Editing a nanobody against an SCP2 domain protein

The target is the SCP2 sterol-binding domain-containing protein of Peribacillus tepidiphilus: MSELLKQFIKECNKRNHISLLLPEKGMYVKILIGESQYGFFISKEAITLELSEESHTIVQIECNLQTATAWLSGKMKLQELINQKTMKVKGSFRDVLRLESIVMLAKPY

The starting nanobody, numbered sequentially rather than by an antibody scheme, is: QVQLQESGGGLVQAGGSLRLSCAASGRTFSISDMGWFRQAPGKEREFVAAIDISSGSTNYADSVKGRFTISRDNAKNTVYLQMNSLKPEDTAVYYCAANERDAGGYMSFYWGQGTQVTVSS

In silico complex, binder last:
Amino acid sequence: MSELLKQFIKECNKRNHISLLLPEKGMYVKILIGESQYGFFISKEAITLELSEESHTIVQIECNLQTATAWLSGKMKLQELINQKTMKVKGSFRDVLRLESIVMLAKPY
Amino acid sequence: QVQLQESGGGLVQAGGSLRLSCAASGRTFSISDMGWFRQAPGKEREFVAAIDISSGSTNYADSVKGRFTISRDNAKNTVYLQMNSLKPEDTAVYYCAANERDAGGYMSFYWGQGTQVTVSS
């Protein structure tokens, strides 16, 4: 999981257009896989593994490792996984749909 | 089961105005938010505006603040997007979206089929 996140963040930071989608207020994405907890932080400047002490919103995602891999590698969209009940998400409407757009831009297309 | 139907799209000259409508039908009592997204040719879908159905609280993308206004008519289960001072950059398919939350706060999403807005220079 940690290596998957590092690769995802590396791909995100290569994309110039992702800055247009980054929130003014930071967003922490918390990913729960069984008893393990992972996360990454999205700010106006960058996407990082390190938490900011600044004020932020939270998107919480619950899924298994296979689902997280399919999502972060760009194989499946966040909305598809939610609708299929393989991923459970809490967060604001705007934040979750912004997160979908960011992950989709990290793909080669 | 929530169905969303957009209307009000079309062709307009730069500086003009359009009003989009989105009517929700079916099991609408658990809808917590409705909003608008748009997708221009060759670009990713982007957030435009959203409204909390219960409180009326609104949010806008920076690119449309001051030009677009989202509003609601809860009696009709309808939200509106008033688009003023339109620019060619606003050309896109506009999608209505709704968010449903269960008792635990877990989300589901519904989308309309989209309505074309074309702004000519």
């Amino acid at each position: 999981m940690s290596e998957l996140l590092k690769q995802f963040i590396k791909e995100c930071n290569k994309r110039n257009h992702i800055s247009l989608l980054l929130p003014e207020k930071g967003m922490y994405v918390k990913i729960l896989i069984g008893e393990s907890q992972y996360g990454f932080f999205i700010s106006k400047e960058a996407i990082t593994l390190e938490l900011s002490e600044e004020s932020h919103t939270i998107v919480q995602i619950e899924c298994n490792l296979q689902t997280a891999t399919a999502w972060l590698s760009g194989k499946m969209k966040l909305q598809e996984l939610i609708n299929q009940k393989t991923m459970k998400v809490k967060g604001s409407f705007r934040d979750v749909l912004r997160l979908e757009s960011i992950v989709m831009l990290a793909k080669p297309y | 089961q929530v169905q969303l139907q957009e209307s009000g799209g079309g062709l307009v000259q730069a500086g003009g105005s359009l009003r989009l409508s989105c009517a929700a039908s079916g099991r609408t009592f658990s809808i917590s938010d409705m909003g608008w997204f748009r997708q221009a040719p060759g670009k990713e879908r982007e957030f435009v505006a959203a409204i909390d159905i219960s409180s009326g609280s609104t949010n806008y993308a920076d690119s449309v603040k001051g030009r677009f206004t989202i509003s609601r008519d809860n009696a009709k289960n309808t939200v509106y997007l008033q688009m003023n001072s339109l620019k060619p950059e606003d050309t896109a398919v506009y999608y209505c979206a709704a968010n449903e939350r269960d008792a635990g706060g877990y989300m589901s999403f519904y989308w309309g089929q989209g309505t074309q807005v074309t702004v000519s220079s």

All structures and binding outcomes here are computed predictions, not laboratory measurements.

What does Gly35Pro/Gly104Pro/Phe109Trp do to the nanobody? Its Gly35, in CDR1, grazes target Phe93. In CDR3, the Gly104 backbone hydrogen-bonds to target Lys90, and Phe109 rests against target Ile82, Phe93, Val96 and Leu97. The combination is predicted to diminish binding, and no reliable complex emerges. Proline may restrict the backbone, or tryptophan may crowd the hydrophobic patch.

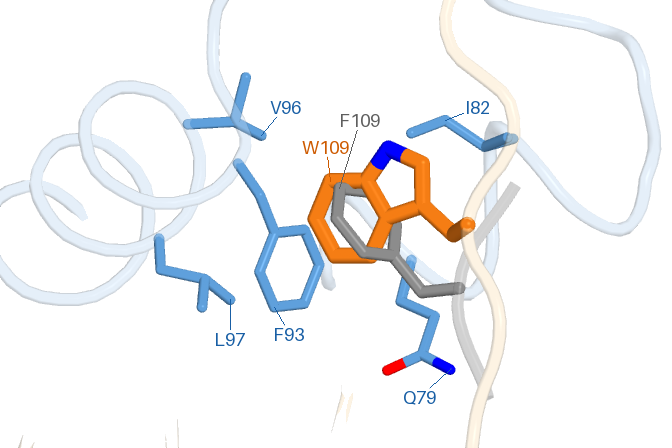
Phe109Trp near target Ile82, Phe93, Val96 and Leu97, with the old side chain gray, the new one orange and target residues blue. Here and below, any dashes link polar atoms that lie close in one sampled model; the text follows the consensus of the predictions, so the two can differ.

How does Gly35Phe/Ala97Asp/Arg101Leu/Tyr106His fare? Binder Gly35 and Ala97 brush target Phe93, and Arg101 hydrogen-bonds to the target's Gly91 backbone. Binder Tyr106 hydrogen-bonds to target Glu62 and lies across the strand from Lys88 to Lys90. This variant scores below the starting design. Its placement is uncertain, though a charge beside a hydrophobic ring is one plausible cost.

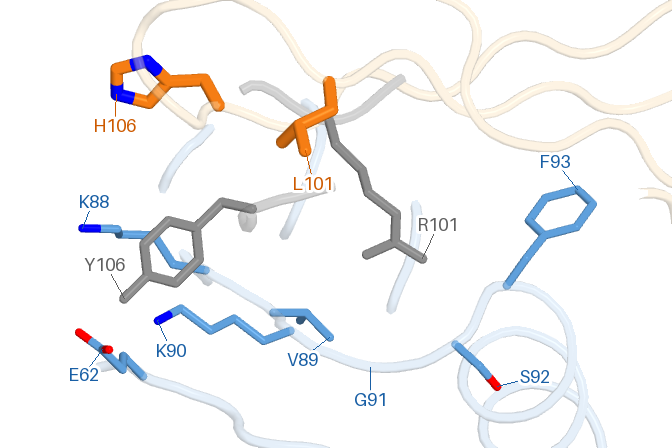
Tyr106His/Arg101Leu laid onto the earlier pose, near target Glu62 and Lys88 to Phe93.

What about Gly104Trp/Tyr106Gln/Met107Thr? Binder Gly104 and Tyr106 meet target Lys90, while Met107 makes backbone-to-backbone hydrogen bonding with target Val89 and touches Gly91 and Val96. The variant is predicted to bind more weakly, with no dependable pose. Changing this much of the segment along the target strand may spoil its fit.

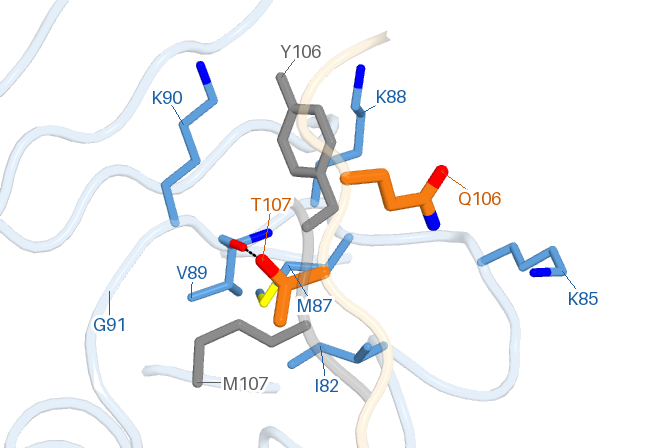
Met107Thr/Tyr106Gln near target Ile82 and Lys88 to Gly91.

What follows from Asp33Phe/Ala50Phe/Tyr106His? Binder Asp33 in CDR1 and Ala50 in CDR2 both contact target Phe93, and Tyr106 reaches target Glu62. The edits are predicted to be damaging, and the docking is unresolved. The added rings may overfill the space around Phe93, or histidine may substitute poorly for tyrosine.

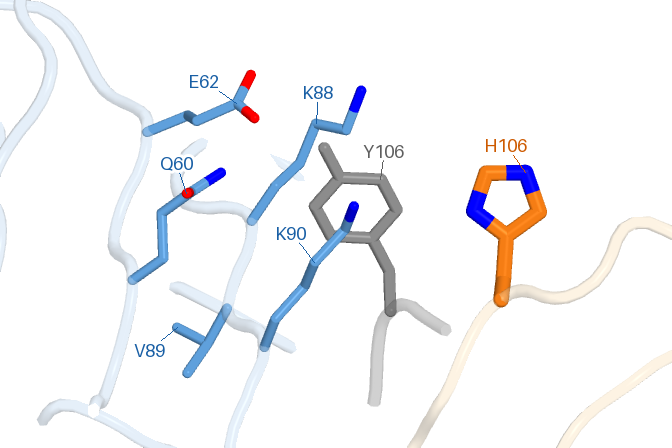
Tyr106His laid onto the earlier pose, near target Glu62 and Lys88 to Lys90.

Where does Ala50Gly/Tyr106Arg/Ser108Lys lead? Binder Ala50 touches target Phe93, Tyr106 covers the target strand, and Ser108 skims target Ile82. The result scores below the start and has no trustworthy pose. Positive charge near target Lys88 and Lys90 could be unfavorable, but this round does not isolate it.

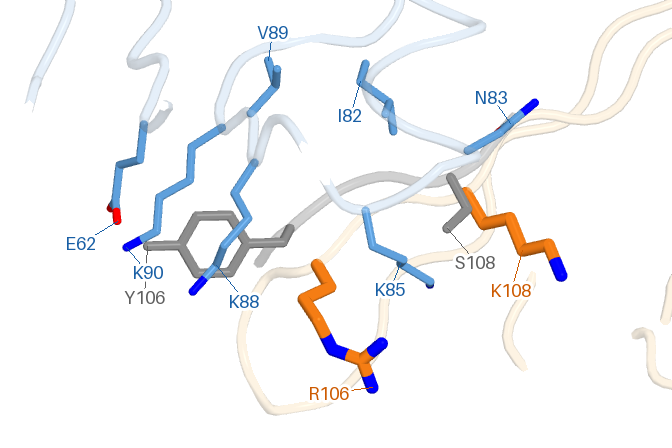
Tyr106Arg/Ser108Lys laid onto the earlier pose, near target Glu62, Ile82, Lys88 and Lys90.

What is the effect of Ala98Leu/Arg101Gly/Gly104Phe/Tyr106Phe? Binder Ala98 lightly touches target Phe93, while Arg101, Gly104 and Tyr106 hydrogen-bond to target Gly91, Lys90 and Glu62, respectively. Predicted binding diminishes, and the complex is poorly defined. Phenylalanine lacks the hydroxyl to bond with Glu62, although the other edits could matter as much.

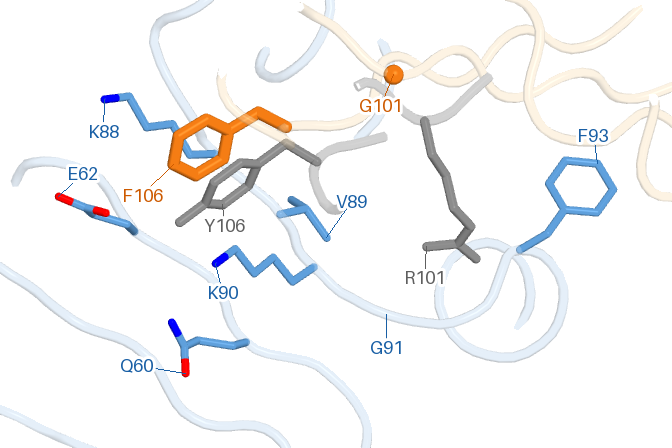
Tyr106Phe/Arg101Gly near target Glu62, Lys90, Gly91 and Phe93.

What does Gly35Pro do alone, given that the glycine only grazes target Phe93? It is predicted to be damaging, again without a settled pose. Proline removes a backbone NH and may distort the nanobody's own strand. The starting design remains the working design.

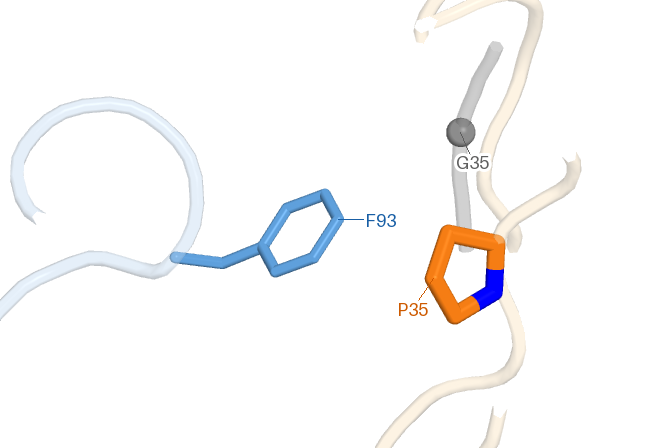
Gly35Pro beside target Phe93.

How does Asp33His/Asn99Tyr/Phe109Asn compare? All of these binder residues contact target Phe93, and Phe109 also touches Ile82, Val96 and Leu97. The set is predicted to boost binding greatly and becomes the working design. His33 stays against Phe93, and Tyr99 touches that ring while hydrogen-bonding to target Gln79. Asn109 keeps contact with Ile82 and hydrogen-bonds to the backbones and side chains of target Gln79 and Asn83.

The binder's framework contacts shift too. Glu44 gains salt bridges to target Lys77 and Lys107, and Phe47 trades target Arg94 for Leu97, while Tyr60 and Trp111 lose their hydrogen bonds to target Arg94 and Gln79. Aromatic cover for Phe93 and polar partners for the Gln79 helix probably explain the gain, though no edit can be credited alone.

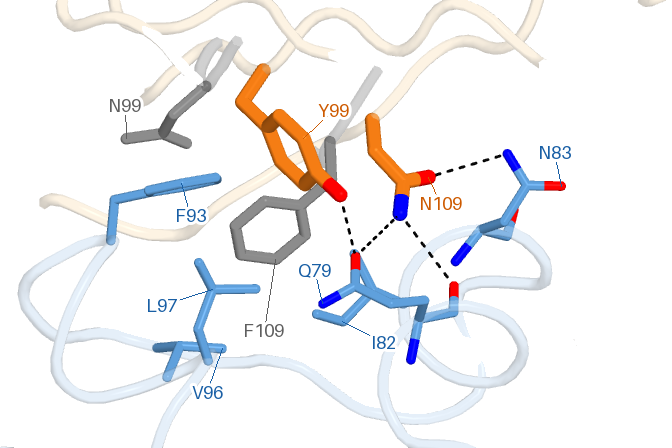
Phe109Asn/Asn99Tyr near target Gln79, Ile82, Asn83 and Phe93.

What happens with Tyr99Phe/Arg101Asn/Gly104Tyr/Tyr106Asn? Binder Tyr99 hydrogen-bonds to target Gln79, Arg101 to Gly91, Gly104 to Lys90, and Tyr106 to Glu62 and now Gln60. The variant scores far below the working design and cannot be placed reliably. Disturbing so many polar contacts together is a likely cause.

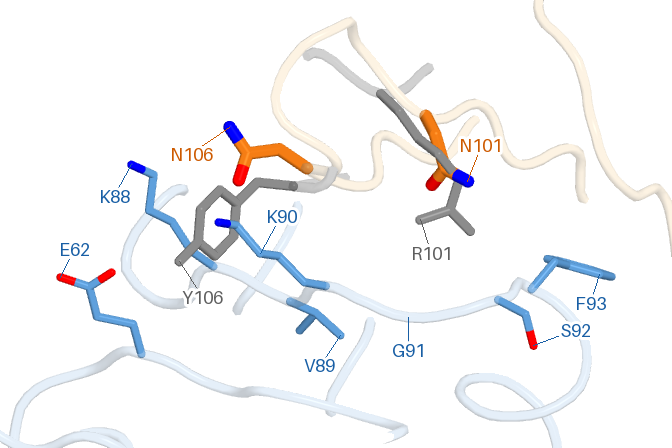
Tyr106Asn/Arg101Asn near target Glu62 and Lys88 to Phe93.

What does Arg101Tyr do, where the arginine hydrogen-bonds to the backbone of target Gly91? It is predicted to be advantageous and joins the working design. Tyr101 bonds to the backbones of both Gly91 and Phe93. Binder Met107 gains contact with target Phe93, while Tyr106 loses its bond to target Gln60. The stiffer tyrosine may hold its hydroxyl where it can both donate and accept hydrogen bonds.

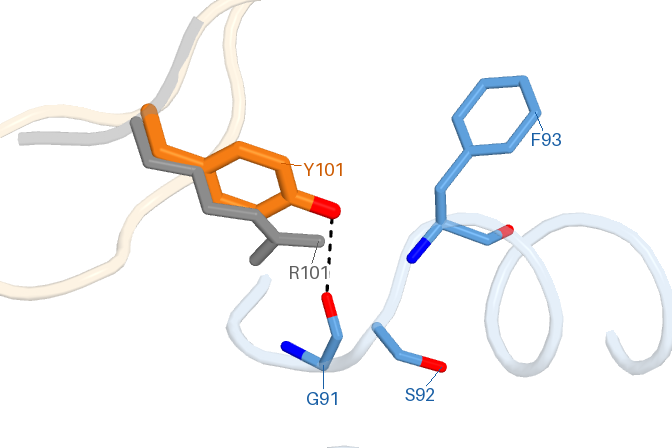
Arg101Tyr near target Gly91, Ser92 and Phe93.

What comes of Tyr99Gly, at a residue that touches target Phe93 and hydrogen-bonds to Gln79? The variant is predicted to bind far more weakly, with no credible pose. Glycine can supply neither side-chain contact and may loosen CDR3, so this tyrosine appears central to the working design.

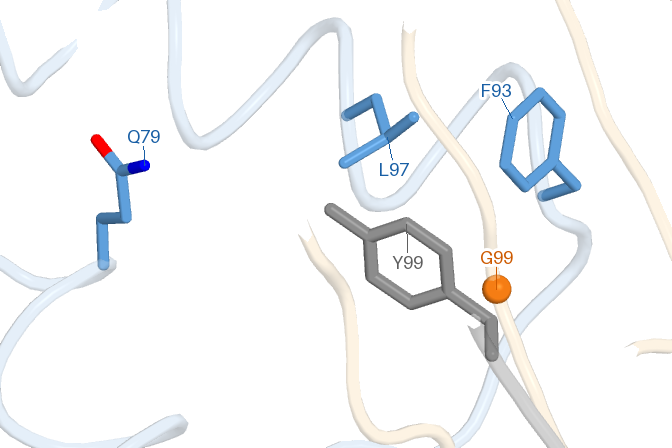
Tyr99Gly near target Gln79, Phe93 and Leu97.

How does Met34Val/Asp52Glu/Ser57Asp/Glu100Thr fare, at CDR positions with no steady target contact? It scores above the working design, and all the edits are carried forward. The new residues make no lasting contact either, and binder Asn109 loses its bond to the target's Gln79 side chain while keeping the one to its backbone. The contacts do not explain the gain.

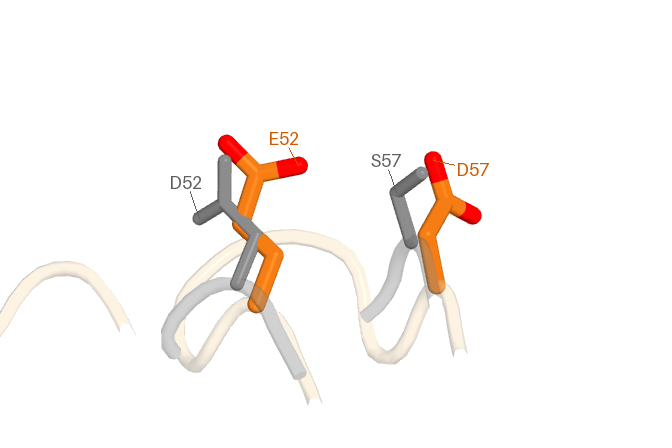
Ser57Asp/Asp52Glu, with no target residue close enough to be drawn.

What about His33Trp/Tyr99His/Tyr106Ile/Asn109Val? Binder His33 and Tyr99 meet target Phe93, Tyr106 bonds to target Glu62, and Asn109 bonds to target Gln79 and Asn83. These edits are predicted to be severely damaging and leave the pose in doubt. Isoleucine and valine side chains cannot hydrogen-bond, which may account for part of the loss.

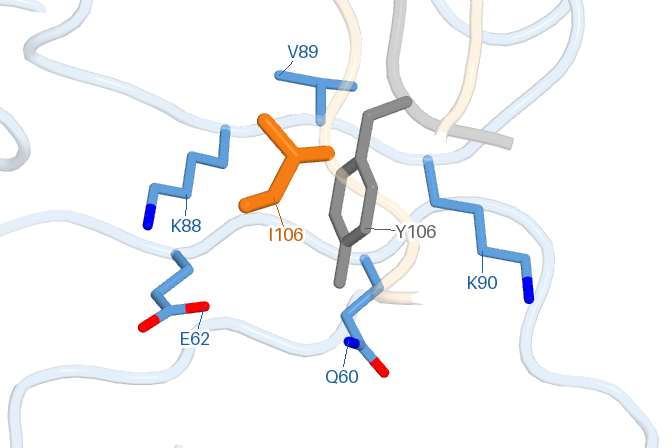
Tyr106Ile near target Glu62 and Lys88 to Lys90.

Where does Tyr101Ala/Gly104Arg/Gly105Asn/Tyr106Ile lead? Binder Tyr101, Gly104 and Tyr106 hydrogen-bond to the target's Gly91 loop, Lys90 and Glu62, and Gly105 brushes target Val89 to Gly91. Predicted binding diminishes sharply. Ala101 loses steady contact, Arg104 puts positive charge near target Lys88, and Asn105 only skims the strand. Ile106 touches Lys88 and Lys90 without bonding to Glu62, and binder Met107 leaves target Phe93. Lost bonds and repulsion probably combine.

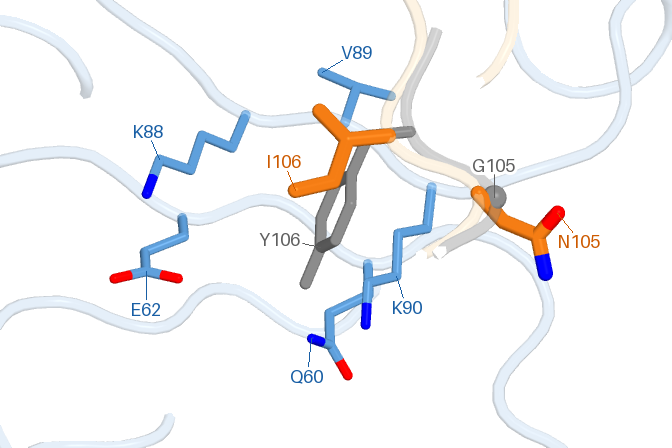
Tyr106Ile/Gly105Asn near target Glu62 and Lys88 to Lys90.

What does Tyr106Arg do alone, where the tyrosine bonds to target Glu62 and covers Lys88 to Lys90? It scores far below the working design, with no clear binding arrangement. Arginine could in principle pair with Glu62, but it likely loses the ring's flat packing and is repelled by the lysines.

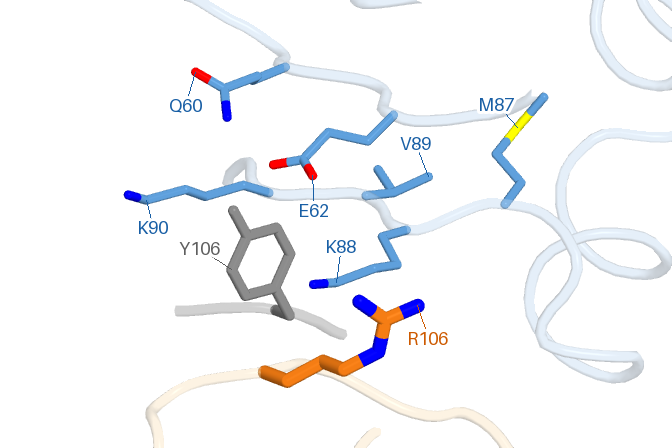
Tyr106Arg laid onto the earlier pose, near target Glu62, Lys88 and Lys90.

How does Thr58Asp/Tyr101Asn/Asn109Ser compare? Binder Thr58, in CDR2, has no steady contact, Tyr101 bonds to target Gly91 and Phe93, and Asn109 to target Gln79 and Asn83. The variant is predicted to bind much more weakly. Asp58 just grazes target Arg94, Asn101 loses steady contact, and Ser109 only brushes the helix. Binder Tyr106 and Trp111 gain contacts with target Gln60 and Asn83, but Glu44 and Met107 leave target Met104 and Phe93. The shorter side chains at 101 and 109 probably cannot reach their partners.

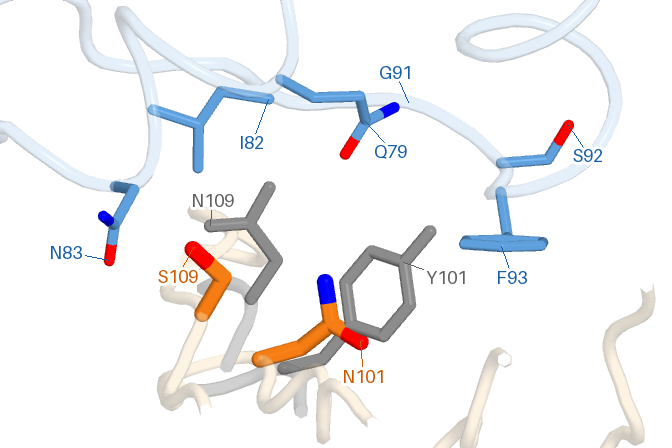
Asn109Ser/Tyr101Asn near target Gln79, Asn83, Gly91 and Phe93.

What follows from Thr58Tyr/Tyr101Met/Gly104Glu/Tyr106Asp? Binder Thr58 lacks a steady partner, while Tyr101, Gly104 and Tyr106 hydrogen-bond to the target's Gly91 loop, Lys90 and Glu62. The set is predicted to diminish binding greatly. Tyr58 finds no partner, and Met101 and Glu104 make only glancing contact with Gly91 and Lys90. Asp106 forms a salt bridge with Lys90, which apparently cannot offset the lost hydrogen bonds and ring packing.

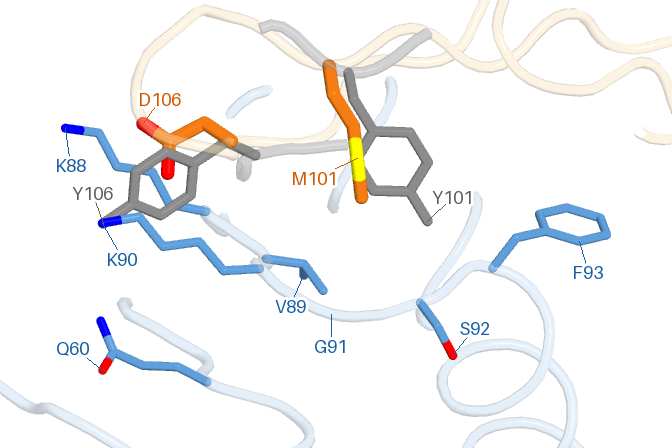
Tyr106Asp/Tyr101Met near target Lys88, Lys90, Gly91 and Phe93.

The best design carries Asp33His/Met34Val/Asp52Glu/Ser57Asp/Asn99Tyr/Glu100Thr/Arg101Tyr/Phe109Asn. It is predicted to bind far more tightly than the start, with a confidently modelled interface: QVQLQESGGGLVQAGGSLRLSCAASGRTFSISHVGWFRQAPGKEREFVAAIEISSGDTNYADSVKGRFTISRDNAKNTVYLQMNSLKPEDTAVYYCAAYTYDAGGYMSNYWGQGTQVTVSS

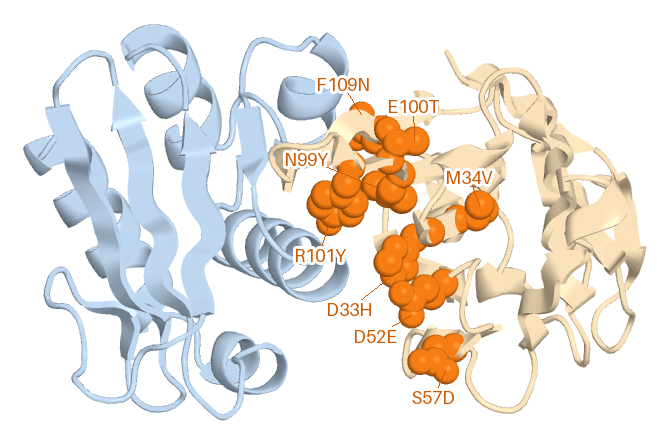
The final complex, with the target pale blue, the binder pale orange and side chains that differ from the start as orange spheres.

The predictions favor surrounding target Phe93 with binder His33, Ala50, Tyr99 and Met107, and giving the nearby polar groups hydrogen-bond partners. Tyrosine suits binder position 99, reaching target Gln79, and position 101, reaching the Gly91 and Phe93 backbones. An asparagine amide at 109 fits target Gln79 and Asn83. Along the target strand, the favored arrangement keeps binder Gly104 against Lys90, the Met107 backbone paired with Val89, and Tyr106 lying over the lysines and bonded to Glu62. In the framework, binder Phe37 and Phe47 cover target Leu97, and Glu44 pairs with target Lys77.

Single edits argue against proline at binder position 35, glycine at 99 and arginine at 106. Combined edits suggest, less certainly, avoiding larger residues at 104, small ones at 101 and 109, and any other replacement of Tyr106, even one that gains a salt bridge.